# Changes to a minibinder against a DUF2911 domain-containing protein

The starting design was a 69-residue minibinder that laid its third and fourth helices against strands and neighbouring loops of a DUF2911 domain-containing protein from Acidobacteriota.

Target sequence: MMGAPLNRLMAVMAVLTAVSAAQQAATSSSASASGSSASSSTATCSLEDGKELYVRYNAIPASKERIVNGKPFTPGGSPMTLFTETKLGFGNSTIPVGAYSLYAIPGKDHWTLVVNKNVTAGSAYDERQDLARGPMETAQVSDPGSTLDIAFAHVGPRCTLRIYFGKSASFADFMEK

Starting design: QLIEVLEELLDKLDHDPSYETLKKRFKSLYKRYPEFESFFQAFPGGDKGSMREILRFILRIAKREEEEQ

Backbone model:
């Protein structure tokens, strides 16, 4: 029965085809990157009283941008946007119901998350509009994803914002008030 | 009133291809409803999906406030 050797050669050829498909995916990714920069991704935290907060962001490839200490992280040229139906505690501040820009500012020892009142699309970061600042816990990721990924972890009144970008993970707590 | 306007716009987003008319209607709301100004200002432009998300979120808040009366 000669099918087994031919099947292995077919599998090897399929692996080579997969490499070609990966290049086609990279080519499509280039076109998708243009569209993905316009498209939003969201992360939602649903609280037990049915109220929500969510973050809208551009899920850029980790290969497209670098984390730079002291430079506000604006994935795809825009900050992340926080929307909240409820009053939140963050750092030593209270965040009212509303929409806000989020700037994660990398640091050598820790990151800082900034909640800013200027949500107008295309606006540059204006620190005079800062509403709240708080520390972010950081960690290294052993199996990094290929794109920016933002998620929430929900425990009781707490929504933990999790930002995964390359090998970096950063976390900030929002508390329902 | 706000809930009726929001429901109308959401319905038109599903059935009307004219983004420019919807964009004008959307922008006019933030001057009429200053308590939601930040939500309207958070619209990035150029995207019906983002407009729908914002309108739906405001609608959730408005309906909840009506129910709590």
């Amino acid at each position: 029965m000669m099918g087994a050797p031919l099947n292995r050669l077919m599998a090897v050829m399929a692996v080579l085809t997969a490499v070609s498909a990966a290049q086609q995916a990279a080519t499509s990714s280039s076109a998708s990157a243009s569209g993905s920069s316009a498209s939003s991704s969201t992360a939602t935290c649903s609280l037990e009283d049915g109220k929500e907060l969510y973050v809208r962001y551009n899920a850029i490839p980790a290969s497209k941008e670098r984390i730079v200490n002291g430079k506000p992280f604006t994935p795809g040229g825009s900050p992340m946007t926080l929307f909240t139906e409820t009053k939140l505690g963050f750092g030593n501040s209270t965040i009212p119901v509303g929409a806000y820009s989020l700037y994660a500012i990398p640091g050598k020892d820790h990151w800082t998350l900034v909640v800013n009142k200027n949500v107008t699309a295309g606006s540059a970061y204006d620190e005079r509009q800062d509403l709240a600042r708080g520390p972010m816990e950081t960690a290294q990721v052993s199996d990094p994803g290929s794109t920016l990924d933002i998620a929430f972890a929900h425990v009781g009144p707490r929504c933990t914002l999790r930002i995964y970008f390359g090998k970096s993970a950063s976390f900030a707590d929002f508390m329902e008030k | 009133q706000l809930i009726e306007v929001l429901e109308e716009l959401l319905d038109k987003l599903d059935h009307d291809p004219s983004y420019e008319t919807l964009k004008k209607r959307f922008k006019s709301l933030y001057k009429r409803y200053p308590e939601f100004e930040s939500f309207f200002q958070a619209f990035p432009g150029g995207d019906k999906g983002s407009m729908r998300e914002i309108l739906r979120f405001i609608l959730r808040i408005a309906k909840r406030e009506e129910e709590e009366q």

On binder helix 3, Ser38 hydrogen-bonded to the backbone of target Ala99, and Phe39 rested on target Phe83, Val97 and Gly98. Binder Ala42 sat against target Phe83 and Val119, with its backbone hydrogen-bonded to target Arg56. On helix 4, Ile54 and Phe57 also met target Phe83, while Arg60, Ile61 and Arg64 gathered around target Glu85.

All structures and changes in binding described here were computed, and none was measured. Each variant was made from the best design up to that point, called the working design, and compared with it.

## 1. R60H

In this model, R60H appeared to leave the binder worse at binding the target. Arg60, on helix 4, had formed salt bridges with target Glu52 and Glu85 and a hydrogen bond to the backbone of target Gly50. Histidine still touched Glu52 and hydrogen-bonded to Glu85, but this shorter, mostly neutral side chain probably could not replace the charge pairing. Arg60 stayed.

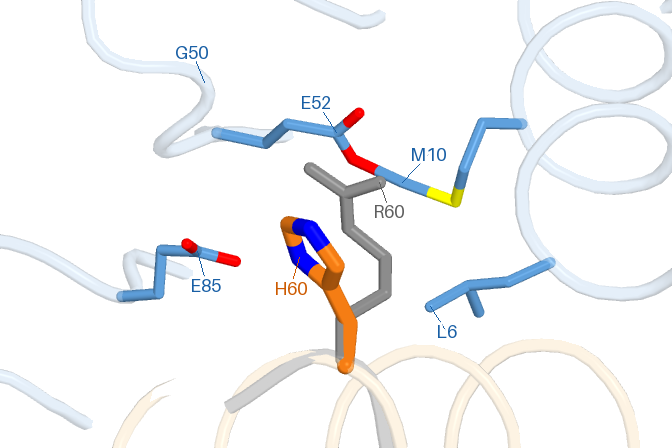
R60H near target Gly50, Glu52 and Glu85, with the old binder laid onto the new pose, the old side chain gray, the new one orange and target residues blue. Throughout, dashed lines are the polar contacts of just the one model drawn; the text follows the consensus of the predictions, so the two can differ.

## 2. I61K

The predicted interaction between the target and the I61K variant suffered badly. Ile61, on helix 4, had rested against target Glu85. A lysine might seem a natural partner for that glutamate, but the variant could not be placed reliably on the target. The position may need a compact nonpolar side chain, and Ile61 was kept.

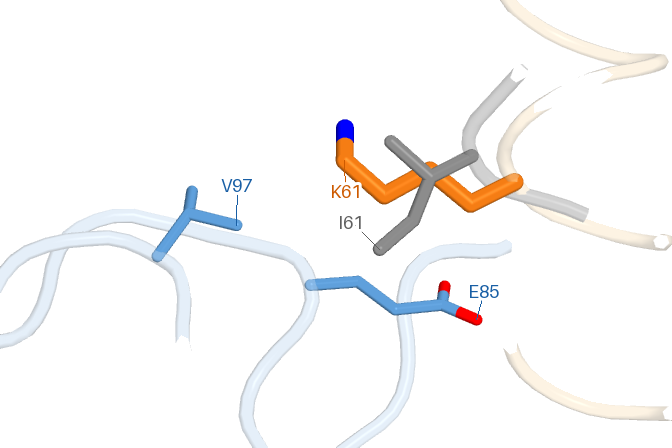
I61K beside target Glu85 and Val97.

## 3. A42E

For the A42E variant, the computed strength of binding shrank sharply. The methyl group of binder Ala42 had fitted against target Phe83 and Val119, with helix 3 close enough to hydrogen-bond to target Arg56. No dependable pose emerged with glutamate, which was probably too large and too polar for this spot. The change was dropped.

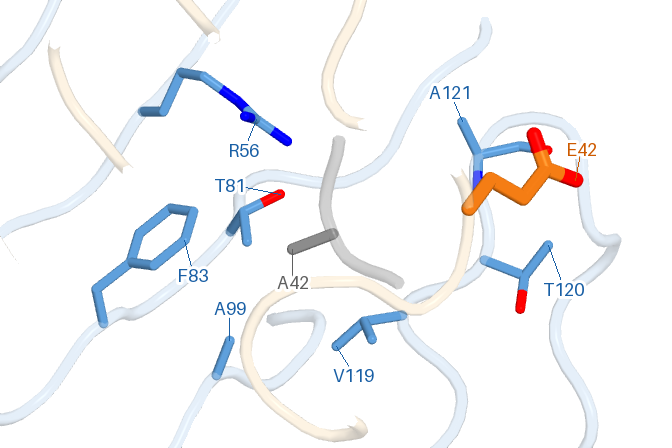
A42E laid onto the earlier pose, among target Arg56, Thr81, Phe83 and Val119.

## 4. E53M

Against the working design, E53M likely won on predicted binding. Glu53, on helix 4, had only grazed target Thr42, Tyr54 and Arg56. Methionine reached the ring of target Phe83, and binder Arg60 gained close contact with target Glu85. A flexible nonpolar side chain plausibly suited the aromatic surface better than a carboxylate did. E53M was carried forward.

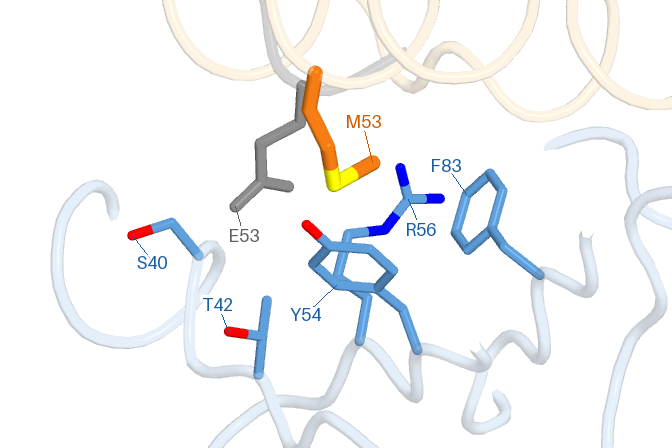
E53M with target Thr42, Tyr54, Arg56 and Phe83.

## 5. R64E

R64E appeared to leave the modelled binder far worse at binding the target. Arg64, on helix 4, had lain along target Lys51 and formed a salt bridge with target Glu85. The new glutamate lost both contacts and put a negative charge close to Glu85, so repulsion was a likely cause. The working design kept Arg64.

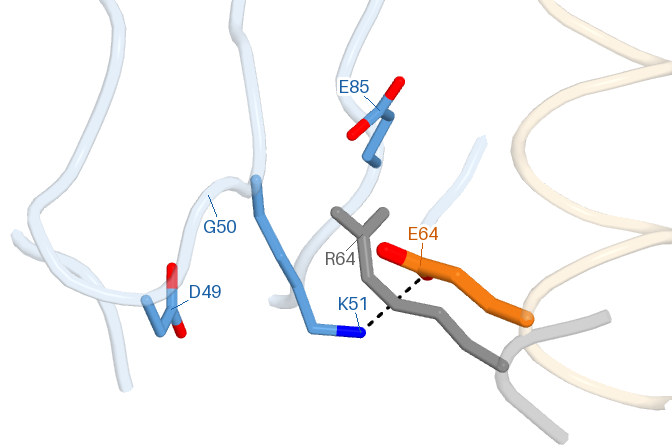
R64E near target Asp49, Lys51 and Glu85.

## 6. F39L

The interaction with the target was predicted to suffer in the F39L variant. Phe39, on helix 3, had covered target Phe83, Val97 and Gly98, whereas leucine met Gly98 and Ala99. The binder shifted, and its Ser38 lost both the hydrogen bond and the packing with target Ala99. New contacts from binder Met53 to target Arg56 and from binder Phe57 to target Gly98 apparently did not compensate. The larger ring may have helped seat helix 3, and it was retained.

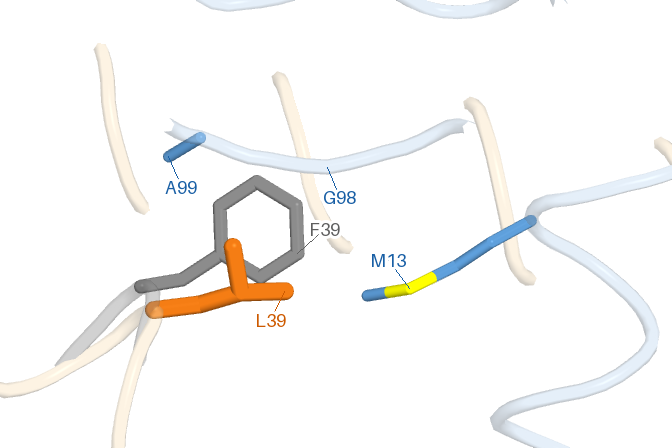
F39L by target Gly98 and Ala99, with the old binder laid onto the new pose.

## 7. F39M+Q41D+R64K

For F39M+Q41D+R64K, the expected strength of binding shrank. On helix 3, Met39 kept only the contact with target Gly98, and Asp41, like the glutamine before it, merely brushed the target loop around Val119. On helix 4, Lys64 touched target Lys51 but made no salt bridge with Glu85.

As with F39L, binder Ser38 let go of target Ala99, while binder Met53 and Phe57 picked up target Arg56 and Gly98. That resemblance cast suspicion on position 39, though the three effects could not be separated. None was kept.

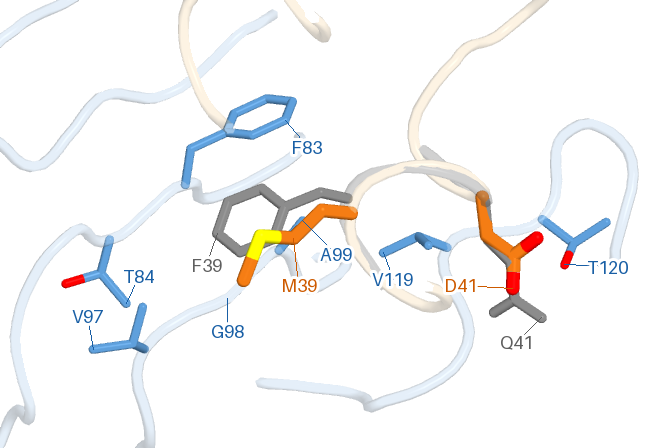
F39M and Q41D near target Phe83, Gly98, Ala99 and Val119.

## 8. Q1N

Q1N likely tied with the working design on predicted binding. Neither glutamine nor the shorter asparagine made lasting contact with the target from the binder's N-terminus. Gln1 remained.

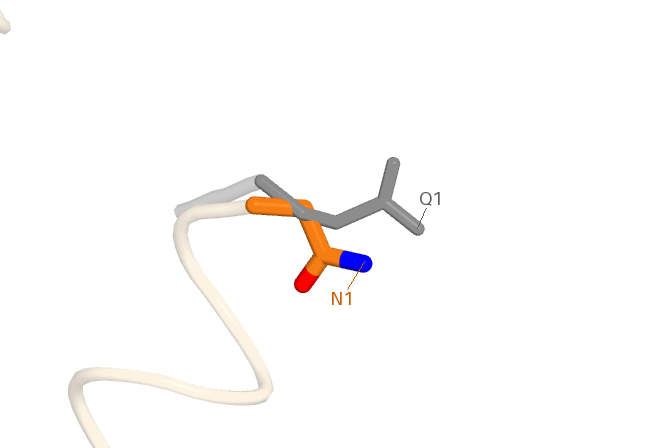
Q1N, with no target residue close enough to draw.

## 9. P44E+I61V+R64E

In this model, P44E+I61V+R64E appeared to make a much poorer binder, with no trustworthy pose. Binder Pro44, in a loop, had touched target Arg56. On helix 4, Ile61 had met target Glu85 and Val97, and Arg64 had paired with Glu85. R64E had been very costly alone and might have sufficed here, leaving the effects of the other two unknown. All were discarded.

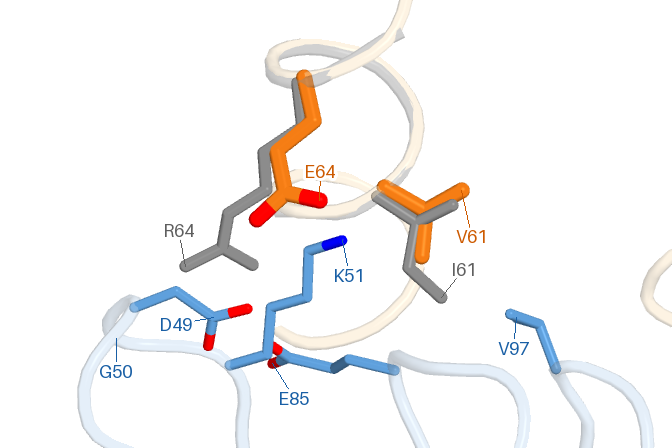
R64E and I61V laid onto the earlier pose, near target Lys51, Glu85 and Val97.

## 10. R60E

The computed interaction between the target and the R60E variant suffered heavily, and its pose was uncertain. Binder Arg60 had bridged target Glu52 and Glu85 while bonding to the Gly50 backbone. A third carboxylate between those two would presumably turn attraction into repulsion. Arg60 stayed in place.

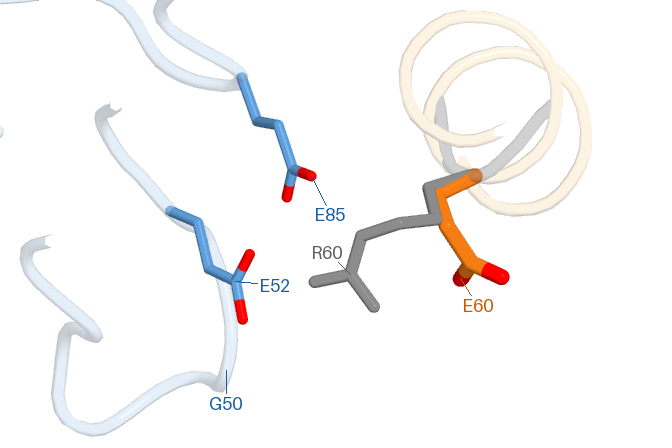
R60E laid onto the earlier pose, with target Gly50, Glu52 and Glu85.

## 11. F39Q+F57K+R60Y

For F39Q+F57K+R60Y, predicted binding strength fell steeply, and no reliable pose was found. Binder Phe39 and Phe57 had both lain against target Phe83, and binder Arg60 had paired with target Glu52 and Glu85. Making two nonpolar contacts polar while removing that positive charge probably disturbed both patches, although no single change could be blamed. The set was dropped.

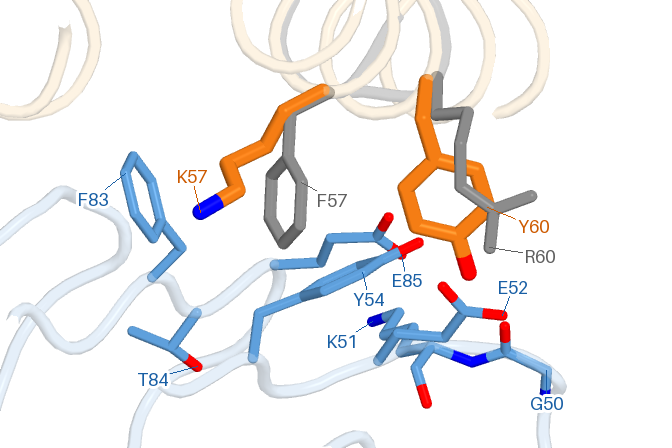
F57K and R60Y laid onto the earlier pose, near target Glu52, Tyr54, Phe83 and Glu85.

## 12. F57I

Against the working design, F57I likely won on computed binding. Phe57, on helix 4, had spread across target Tyr54, Phe83, Thr84 and Glu85. Isoleucine touched only the two aromatic residues, and binder Met53 gained contact with target Arg56. The smaller, branched side chain may have let the helix settle better while preserving the nonpolar packing. F57I joined E53M in the working design.

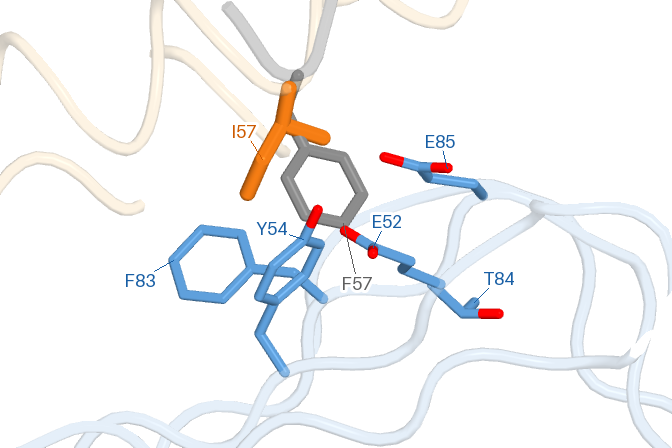
F57I against target Tyr54, Phe83, Thr84 and Glu85.

## 13. P44R

In this model, P44R appeared to leave the binder no better or worse at binding. Like proline, the arginine in this binder loop lay against target Arg56. It added a hydrogen bond to target Thr81, and binder Ser50 gained one to target Arg56. Bringing two positive charges together may have offset those gains. Pro44 remained in the working design.

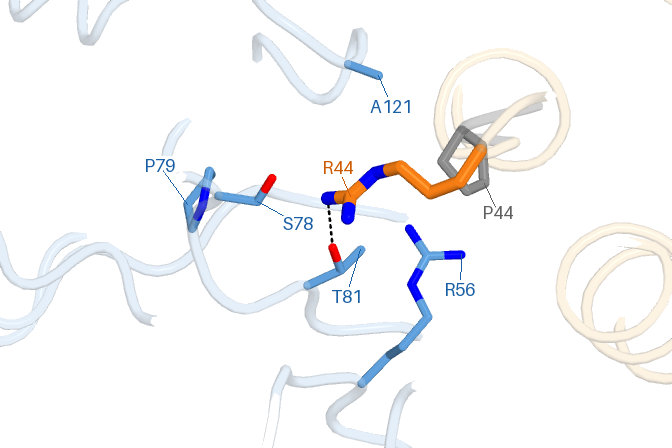
P44R near target Arg56, Ser78, Pro79 and Thr81.

## 14. Q1N

The predicted interaction was essentially unaffected when Q1N was tried again, now with Ile57 present. The binder's first residue still had no stable contact with the target in either form, and the change was not adopted.

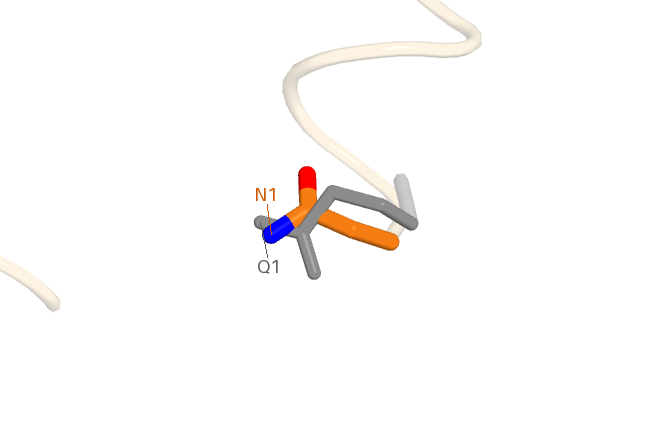
Q1N on the binder, with no target residue within drawing range.

## 15. Q41A+P44R+K48L

For Q41A+P44R+K48L, the modelled strength of binding grew. Ala41, on helix 3, only skimmed target Val119 and Thr120, much as glutamine had. Position 48, on helix 4, made no lasting target contact as lysine or leucine. Binder Arg44 again lay by target Arg56 and bonded to target Thr81. The pose shifted, with binder Ser50 bonding to target Arg56 and binder Ile54 leaving target Phe83.

Since P44R alone had tied, the gain presumably required at least one of its companions, but the contacts did not show why. All three were carried forward.

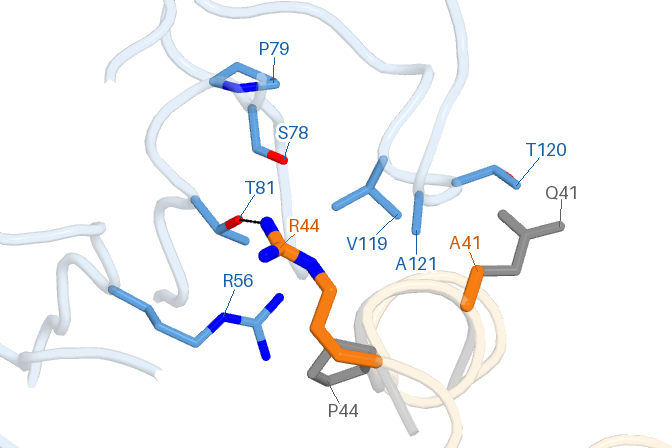
P44R and Q41A with target Arg56, Thr81, Val119 and Thr120.

## 16. F36L+M53Q+I61A

Against the working design, F36L+M53Q+I61A likely lost on predicted binding by a wide margin, and could not be positioned with confidence. Binder Phe36, in a loop, had no regular target partner. On helix 4, Met53 had covered target Tyr54, Arg56 and Phe83, and Ile61 had met target Glu85. Lost nonpolar packing was a plausible cause, though none of these changes was tested alone. None was retained.

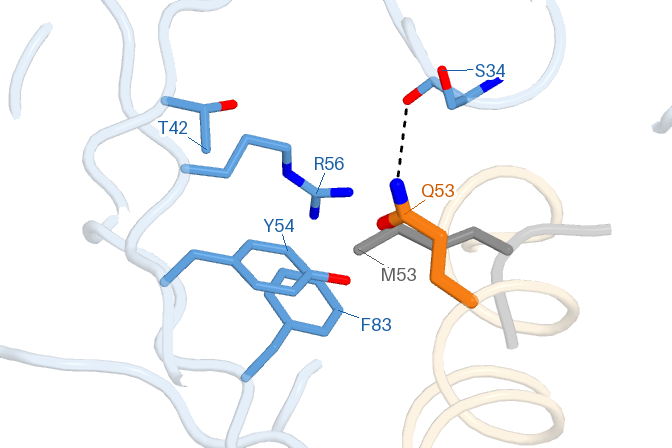
M53Q near target Thr42, Tyr54, Arg56 and Phe83.

## 17. R64F

R64F appeared to leave modelled binding about where it was. Phenylalanine gave up the salt bridge from helix 4 to target Glu85 and lay against target Gly50 and Lys51. The pose shifted, and binder Glu68 formed a salt bridge with target Lys51, perhaps making up the difference. Position 64 thus seemed not to require a positive charge, but the working design kept arginine.

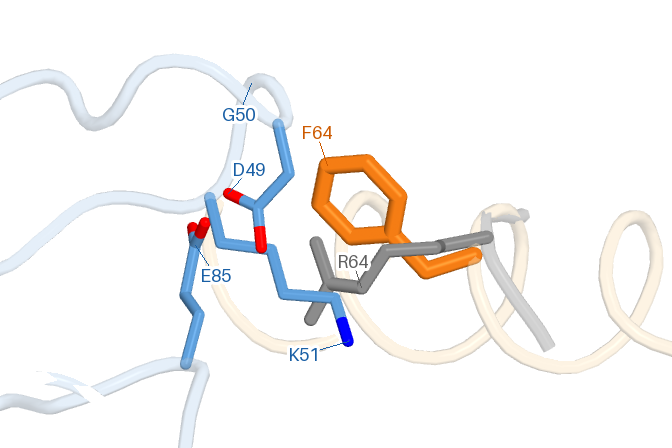
R64F near target Gly50, Lys51 and Glu85, with the old binder laid onto the new pose.

## 18. P34G+F36L+I58V

The predicted interaction between the target and the P34G+F36L+I58V variant suffered greatly, and the binder took a different pose. Binder positions 34 and 36, in a loop, and 58, on helix 4, had no consistent target contacts before or after, so direct contacts did not explain the loss. A more flexible loop and smaller side chains may have loosened the binder's own fold. The changes were dropped.

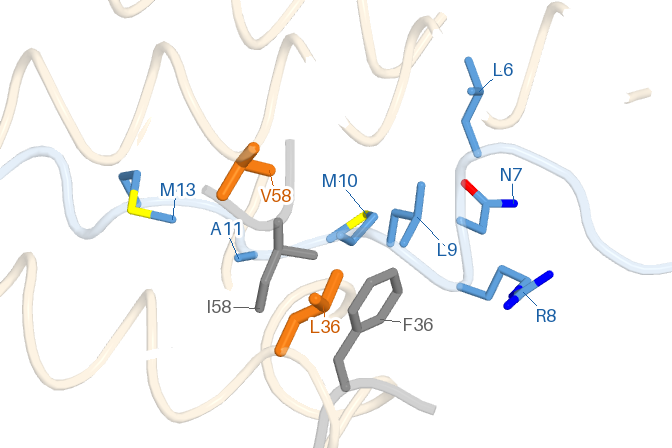
F36L and I58V with target Leu6, Leu9, Met10 and Met13.

## The final design

The best design overall was variant 15, which carried Q41A+P44R+K48L+E53M+F57I. It was predicted to bind far better than the starting design, with a confidently modelled interface.

Final sequence: QLIEVLEELLDKLDHDPSYETLKKRFKSLYKRYPEFESFFAAFRGGDLGSMRMILRIILRIAKREEEEQ

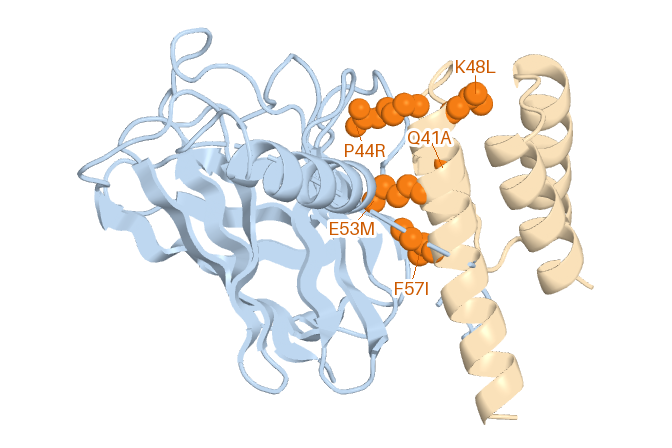
The whole final complex, with the target pale blue, the binder pale orange and side chains that differ from the start as orange spheres.

## What this target wants from a binder

The predictions favored nonpolar cover over target Phe83 and Tyr54. On the binder, that meant phenylalanine at 39, a small alanine at 42, methionine at 53, and isoleucine in preference to phenylalanine at 57. Hydrogen bonds bordered this patch in the final design: binder Ser38 to target Ala99, binder Arg44 to target Thr81, binder Ser50 and the Ala42 backbone to target Arg56, and the binder's own Arg56 and Arg60 to target Tyr54.

At target Glu52 and Glu85, the predictions favored arginine at binder position 60 with isoleucine beside it at 61, while position 64 accepted arginine or phenylalanine. Binder Ala41, Arg44 and Leu48 were favored as a set.

They disfavored glutamate at binder positions 42, 60 and 64, histidine at 60, lysine at 61, and leucine at 39. They also argued against trimming binder Pro34, Phe36 and Ile58 together, even though those residues made no steady contact with the target.